Designing a minibinder against a fungal COQ10 START domain protein

The starting design is a 77-residue minibinder that lays two helices against the Coenzyme Q-binding protein COQ10 START domain-containing protein from Hymenochaetaceae. All structures and binding effects here are computed, and none is measured.

Target sequence: MATLPPNVEKGVFFVHVTREIDAPVDKAWDVLTDLSKYHEWNPFVRSMTIVNASKEEDADQTLAEGKYLLMKCHIPPTMDDSARNQAPLELVKVVDGVNHRLSWVNVDYPSFALRAERWQTLTAAGDGKSKYETWEVFNGVLAYFVKFFMEKSLRRSFDGFADGLKAQSERS

Starting binder: QLSFRQRLMIKFYFFFKRFKRFLKRKLESIESSGSSSSEKSKILIKYIKKIINLLEYLIDTFEEEYPEEIEEFEEEE

Structure prediction before any mutation:
């Protein structure tokens, strides 16, 4: 079955990053979906905790569609947990383990103010390698200010996420 | 030295700093006056706090990425 990346929707702006990972798709997917280990490799998303809509921690920390994620994010990226962080609340839209697709969207703001939808995909690239692709599309009035003030730092954070995933997946 | 785009970015940065201070003063006034009990006041306080949080994030990120440019702009008086 052919796995196709979701269409990139052009909004106010978007961030798009690809990497080749010298590891099988399933290994990279396991790294991407193991929420408990993010602090070990991810300089952008330091942690993700499954919560309810009131931000109360869920006893079941299994990643699934319709769950809320309370994240701890560094923009610009850093492994230093004393750095100031953003704590966005995201709704998980897609967790597709067959086609290795993961998607979430912010719920902190009304969509007319800010809607930031992120997609991540892994596809086989032959010879035990995989291709990681991620993009996030920003819409709403506040997206213009995010672009204006944060675009450089945000792109660095996406690069940090992708490089961290690559490095962690490639470890023996 | 500074491009038109950079100057515009820095002008918005200073505006956002002033706007954040204004909102913080308004929030403090609302909360200290004891009028925070109404449902409309609670909704207003909630959104003011969200706006302040976003402004802080935009301001702090910009300061971290462009400290030299901000300083240069201020020196060009």

The binder's first helix rests Leu8, Met9, Phe12 and Phe16 on an aromatic patch formed by the target's Phe145, Phe148 and Phe149. Its second helix covers the target's Leu142 and Met150, reaches the neighbouring loops, and offers acidic side chains to the target's Arg84, Lys152 and Arg156. Each candidate edits the best binder so far, the parent sequence, and is compared with it.

The first candidate has aspartate in place of Glu56, which forms a salt bridge with the target's Arg84. This is predicted to leave binding unchanged, so the parent stays. The shorter acid loses the bridge, perhaps cheaply because the binder's Asp60 also pairs with that arginine.

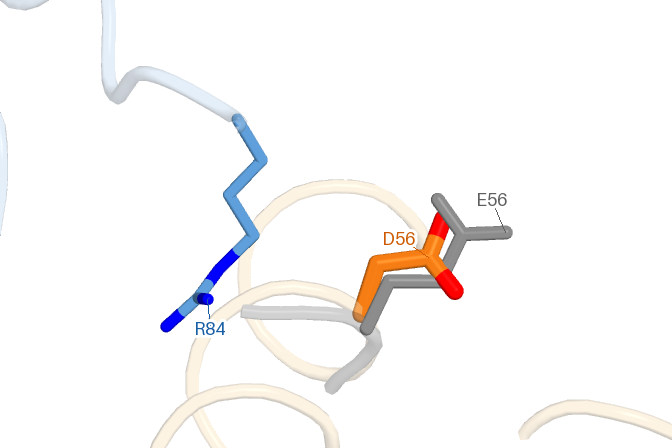
Aspartate in place of Glu56 near target Arg84, with the old side chain gray, the new one orange and target residues blue. Each close-up shows one of several predicted models, with close polar atoms joined by dashes; only those that persist from model to model count as bonds in the text.

Next come isoleucine in place of Leu58, which lies against the target's Phe145, Phe149 and Met150, and alanine in place of Glu65, which bonds to its Lys152, Ser153 and Arg156. The predicted grip loosens, and both are dropped. No reliable pose emerges; either the altered branching or the lost charge could be responsible.

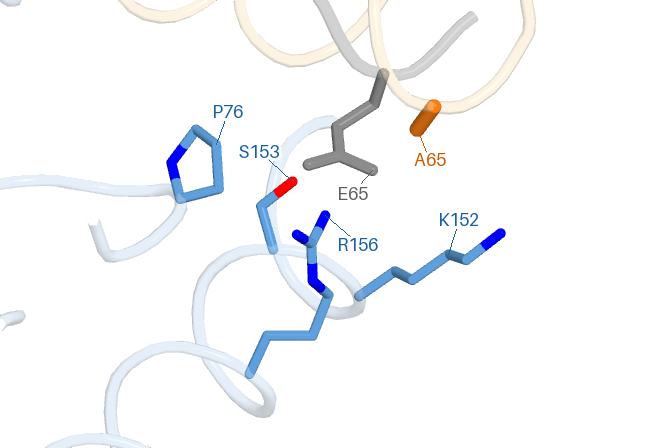
Alanine in place of Glu65, with target Pro76, Lys152, Ser153 and Arg156.

Another candidate puts phenylalanine in place of Tyr13, histidine in place of Tyr57 and asparagine in place of Phe62. On the target, Tyr13 grazes Phe149, Phe62 leans on it, and Tyr57 meets Ile75, Gln86 and Met150. With these edits the binder is expected to hold more loosely than the parent, which stays. Its placement is uncertain, but polar groups may suit this greasy surface poorly.

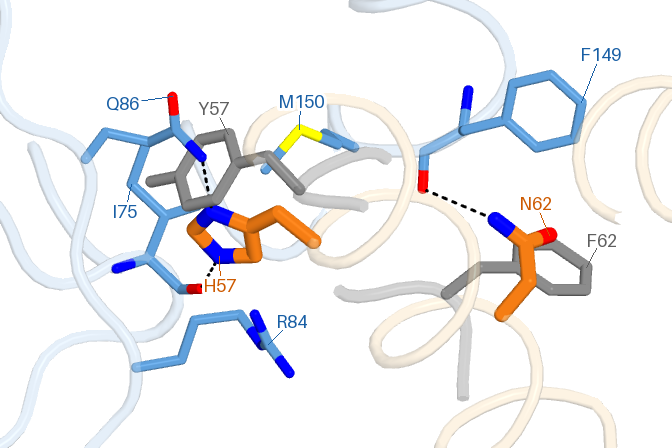
Histidine in place of Tyr57 and asparagine in place of Phe62, with target Ile75, Gln86, Phe149 and Met150.

Glutamate in place of Asp60, the partner of target Arg84, comes with lysine in place of Phe62 and glutamine in place of Glu65. The set is predicted to be detrimental and is discarded. The model cannot settle on a pose. Plausibly, lysine is unwelcome beside target Phe149, and glutamine cannot replace the salt bridges to target Lys152 and Arg156.

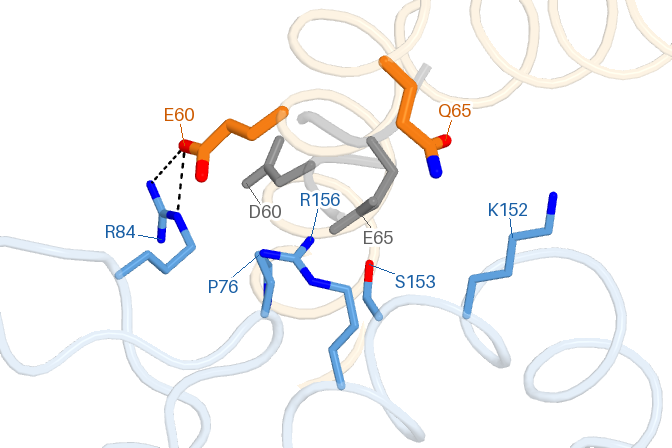
Glutamate in place of Asp60 and glutamine in place of Glu65, with target Arg84, Lys152 and Arg156.

Leucine in place of Thr61 alters a residue resting on the target's Met150. It weakens predicted binding and is not kept. There is no dependable structure to inspect, though the site may lack room for a larger side chain.

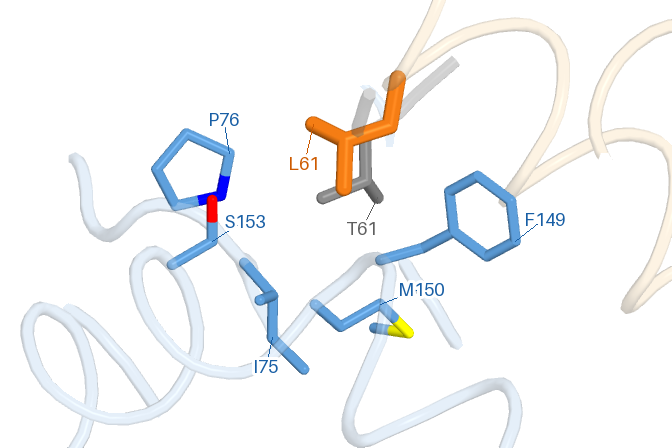
Leucine in place of Thr61, with target Ile75, Pro76, Met150 and Ser153.

Then comes tryptophan in place of Met9, which touches the target's Phe148. The modelled grip tightens, making this the parent. The broad ring spans the target's Phe145, Phe148 and Phe149, probably burying more of the aromatic patch. The binder's Asn53 also gains a hydrogen bond to target Gln86.

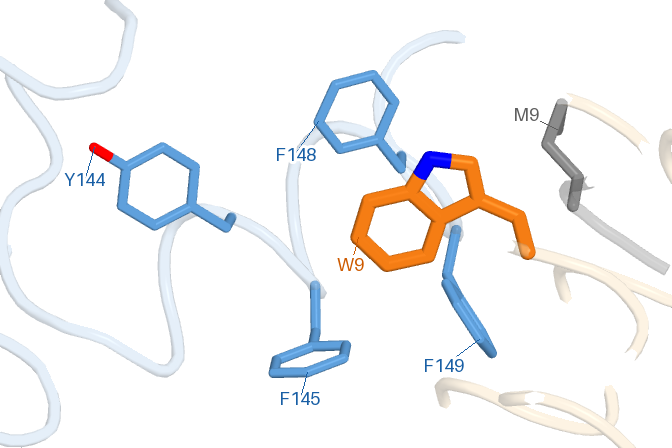
Tryptophan in place of Met9, with target Tyr144, Phe145, Phe148 and Phe149.

Arginine in place of Lys20, which has no steady target contact, is paired with glutamate in place of Asn53, the partner of target Gln86. This binder is expected to grip far more loosely than the parent and is set aside. Without a trustworthy pose, neither edit can be singled out.

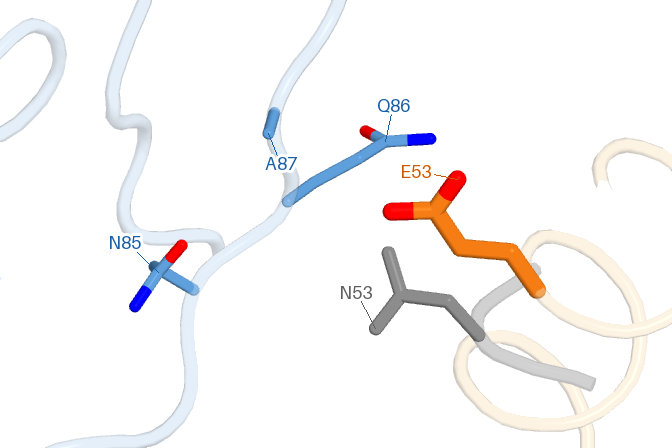
Glutamate in place of Asn53, with target Asn85, Gln86 and Ala87.

Glutamate in place of Asn53 appears again, now with lysine in place of Glu28, which makes no lasting target contact. The pair is predicted to harm binding, and the parent stands. The pose is again unresolved. The shared glutamate is a suspect in this background, though it is not tested alone.

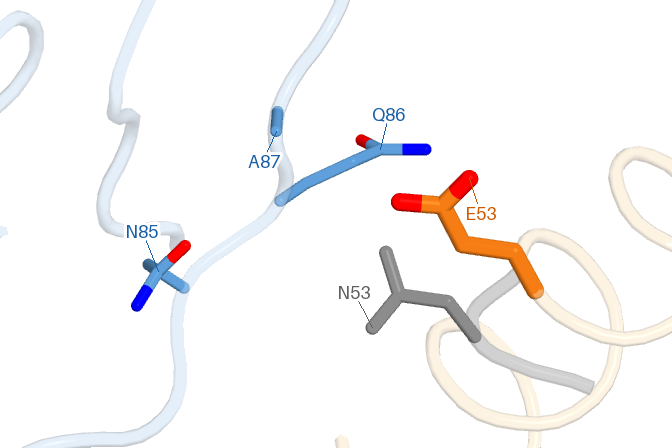
Glutamate in place of Asn53 beside the target loop of Asn85, Gln86 and Ala87.

The next candidate has methionine in place of Trp9, giving up the ring on the aromatic patch, and methionine in place of Leu58, which contacts target Phe145, Phe149 and Met150. Predicted binding strengthens, and this becomes the parent. Met58 keeps those partners and adds target Val146, probably because its flexible, unbranched chain fits further in. Since position 9 is back to its starting residue, the gain over the starting design belongs to Met58.

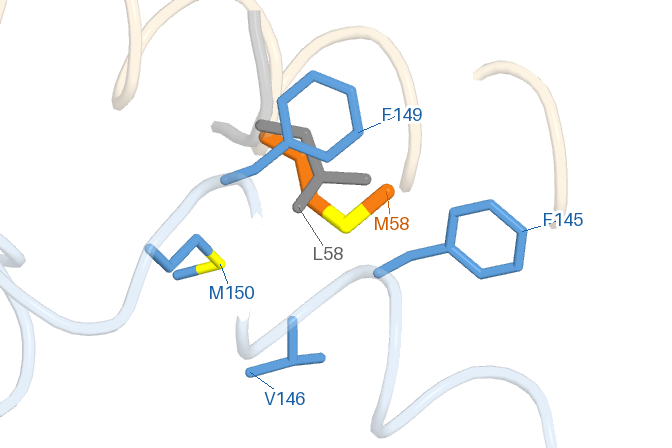
Methionine in place of Leu58, with target Phe145, Val146, Phe149 and Met150.

Serine in place of Thr61 trims a residue that now touches target Met150 and hydrogen-bonds to target Arg84. The computed grip loosens, so threonine stays. Serine bonds to the backbone of target Ile75 instead, and several salt bridges rearrange. Losing the Met150 contact may be the cost here.

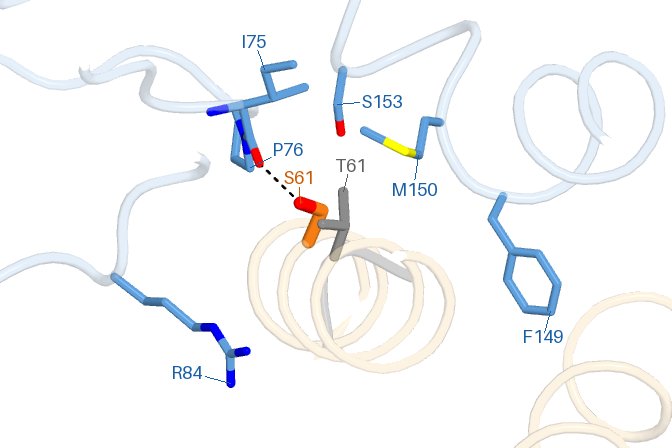
Serine in place of Thr61, with target Ile75, Arg84 and Met150.

Alanine in place of Ile10 shortens a side chain with no regular target partner. The binder should, by prediction, hold about as tightly as the parent, which is retained. Alanine makes no contact either, consistent with a position outside the interface.

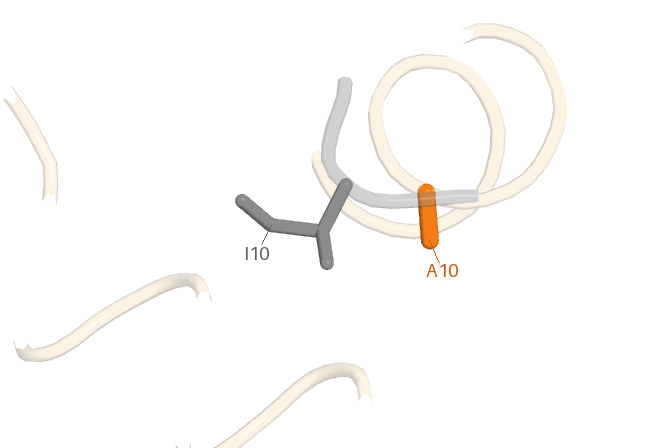
Alanine in place of Ile10, with no target residue near enough to draw.

Arginine in place of Lys20 and serine in place of Thr61 now join tyrosine in place of Glu64, which touches target Pro76 and forms a salt bridge with target Arg84. The combination is predicted to be beneficial, and all three carry forward. Arg20 has no steady partner, Ser61 now keeps the contact with target Met150, and Tyr64 lies against target Pro76. Aromatic rings pack well with proline, but no single edit can claim the gain.

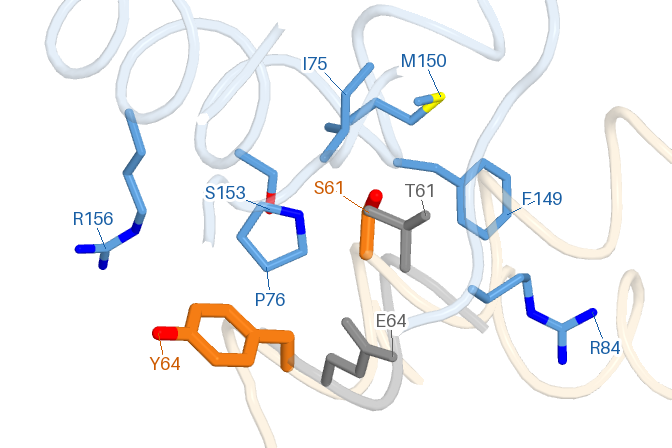
Serine in place of Thr61 and tyrosine in place of Glu64, with target Pro76, Arg84 and Met150.

Glycine in place of Tyr57 removes a ring that contacts the target's Arg84, Asn85, Gln86 and Met150 and bonds to the Asn85 backbone. The edit strengthens predicted binding and enters the parent sequence. Glycine only brushes the target, but the binder's Asn53 gains a backbone hydrogen bond with target Gln86, and Glu56 pairs with target Arg84. Removing bulk probably lets the loop settle against the helix, outweighing glycine's usual cost to helix stability.

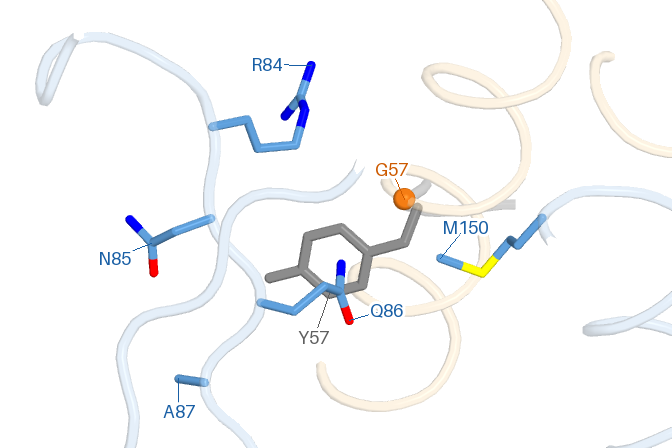
Glycine in place of Tyr57, with target Arg84, Asn85, Gln86 and Met150.

Glutamate in place of Asn53, still bonded to target Gln86, is now combined with isoleucine in place of Phe62, which touches target Phe148 and Phe149. The predicted grip tightens, and both are kept. Glu53 lies along target Gln86 and Ala87 and bonds to the Ala87 backbone, despite the like charge of target Asp108 nearby. Ile62 merely skims target Phe149. Gly57 may have made room that the earlier glutamate variants lacked, though the isoleucine could also contribute.

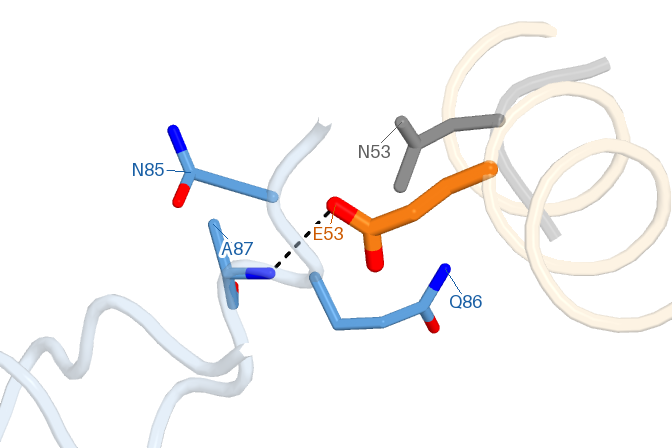
Glutamate in place of Asn53, with target Asn85, Gln86 and Ala87.

A further candidate has leucine in place of Arg5, glutamate in place of Gln6 and alanine in place of Ser36. Only Arg5 reaches the target, lightly, at Phe148. The expected hold is about the same as the parent's, so the edits are not adopted. None of the new residues finds a steady partner, which probably explains the indifference.

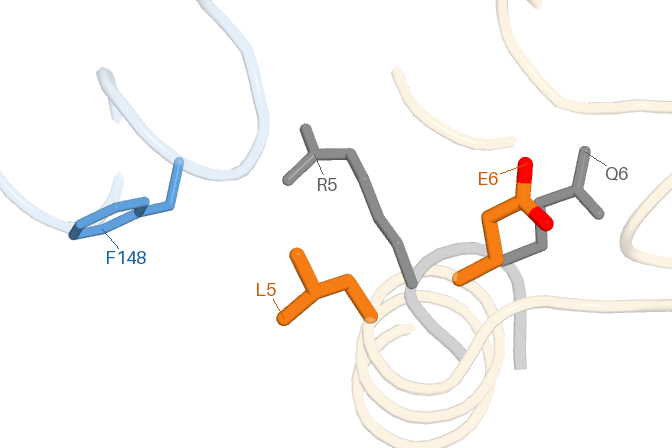
Leucine in place of Arg5 and glutamate in place of Gln6, with target Phe148.

Valine in place of Leu8 and leucine in place of Ile51 change residues without persistent target contacts in this parent. They are predicted to be neutral, and the parent remains. These conservative replacements also stay clear of the target.

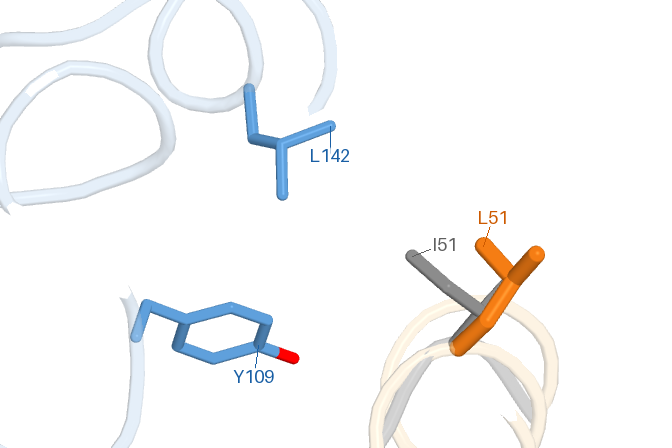
Leucine in place of Ile51, with target Tyr109 and Leu142.

Next are arginine in place of Lys50, lysine in place of Ser61 and phenylalanine in place of Glu65. On the target, Lys50 engages Asp108 and Tyr109, Ser61 meets Met150 and Ser153, and Glu65 pairs with Lys152. Predicted binding weakens sharply, and the set is rejected. No credible pose results, but crowding at 61 and a lost salt bridge at 65 are plausible causes.

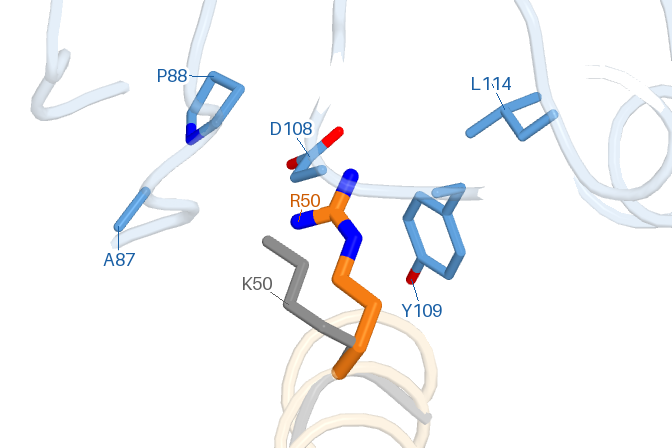
Arginine in place of Lys50, laid onto the parent's pose, with target Pro88, Asp108 and Tyr109.

Isoleucine in place of Glu53, which follows target Gln86 and Ala87, comes with isoleucine in place of Asp60, which pairs with target Arg84. The modelled grip loosens, and the parent stays. Ile53 keeps Gln86 but loses Ala87, while Ile60 touches target Pro76 and Arg84 without a salt bridge. The binder's Lys50 also loses its bridge to target Asp108. Nonpolar contact seems a poor exchange for these polar bonds.

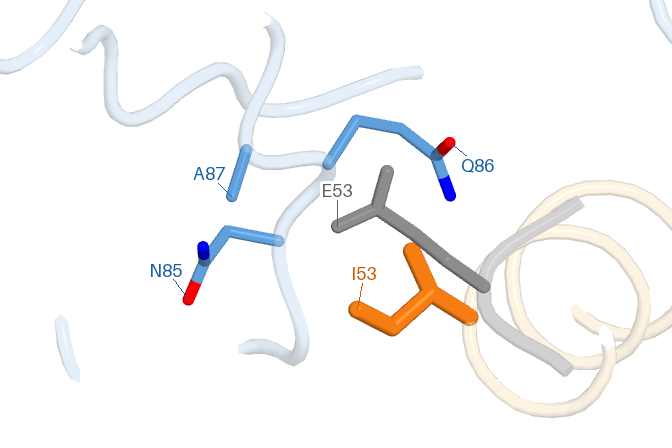
Isoleucine in place of Glu53, with target Asn85, Gln86 and Ala87.

The best design is therefore the candidate that introduces Glu53 with Ile62, and it also carries Arg20, Gly57, Met58, Ser61 and Tyr64. It is predicted to bind far better than the start, with a confidently modelled interface.

Final binder: QLSFRQRLMIKFYFFFKRFRRFLKRKLESIESSGSSSSEKSKILIKYIKKIIELLEGMIDSIEYEYPEEIEEFEEEE

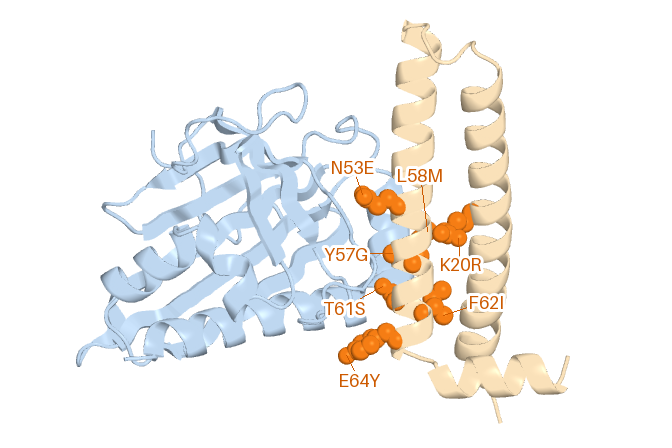
The final complex, with the target pale blue, the binder pale orange and side chains that differ from the start as orange spheres.

The predictions favor a hydrophobic centre with polar edges. The binder's Met9, Phe12, Phe16, Leu54 and especially the flexible Met58 cover the target surface running from Leu142 to Met150. Small residues suit binder positions 57 and 61, although serine at 61 is favored only alongside other edits. Tyrosine at 64 fits against target Pro76 and Arg156. Around the rim, the favored design pairs Lys50 with target Asp108, Glu56 and Asp60 with target Arg84, and Glu65 with target Lys152, though the Glu56 bridge looks dispensable in the starting design. Glu53 fits the target's Gln86 and Ala87 in a background with Gly57 and Ile62. The predictions argue against bulk at 57 or 61 and, less firmly because those edits come in groups, against polar residues at 62 or removing the acids at 60 and 65.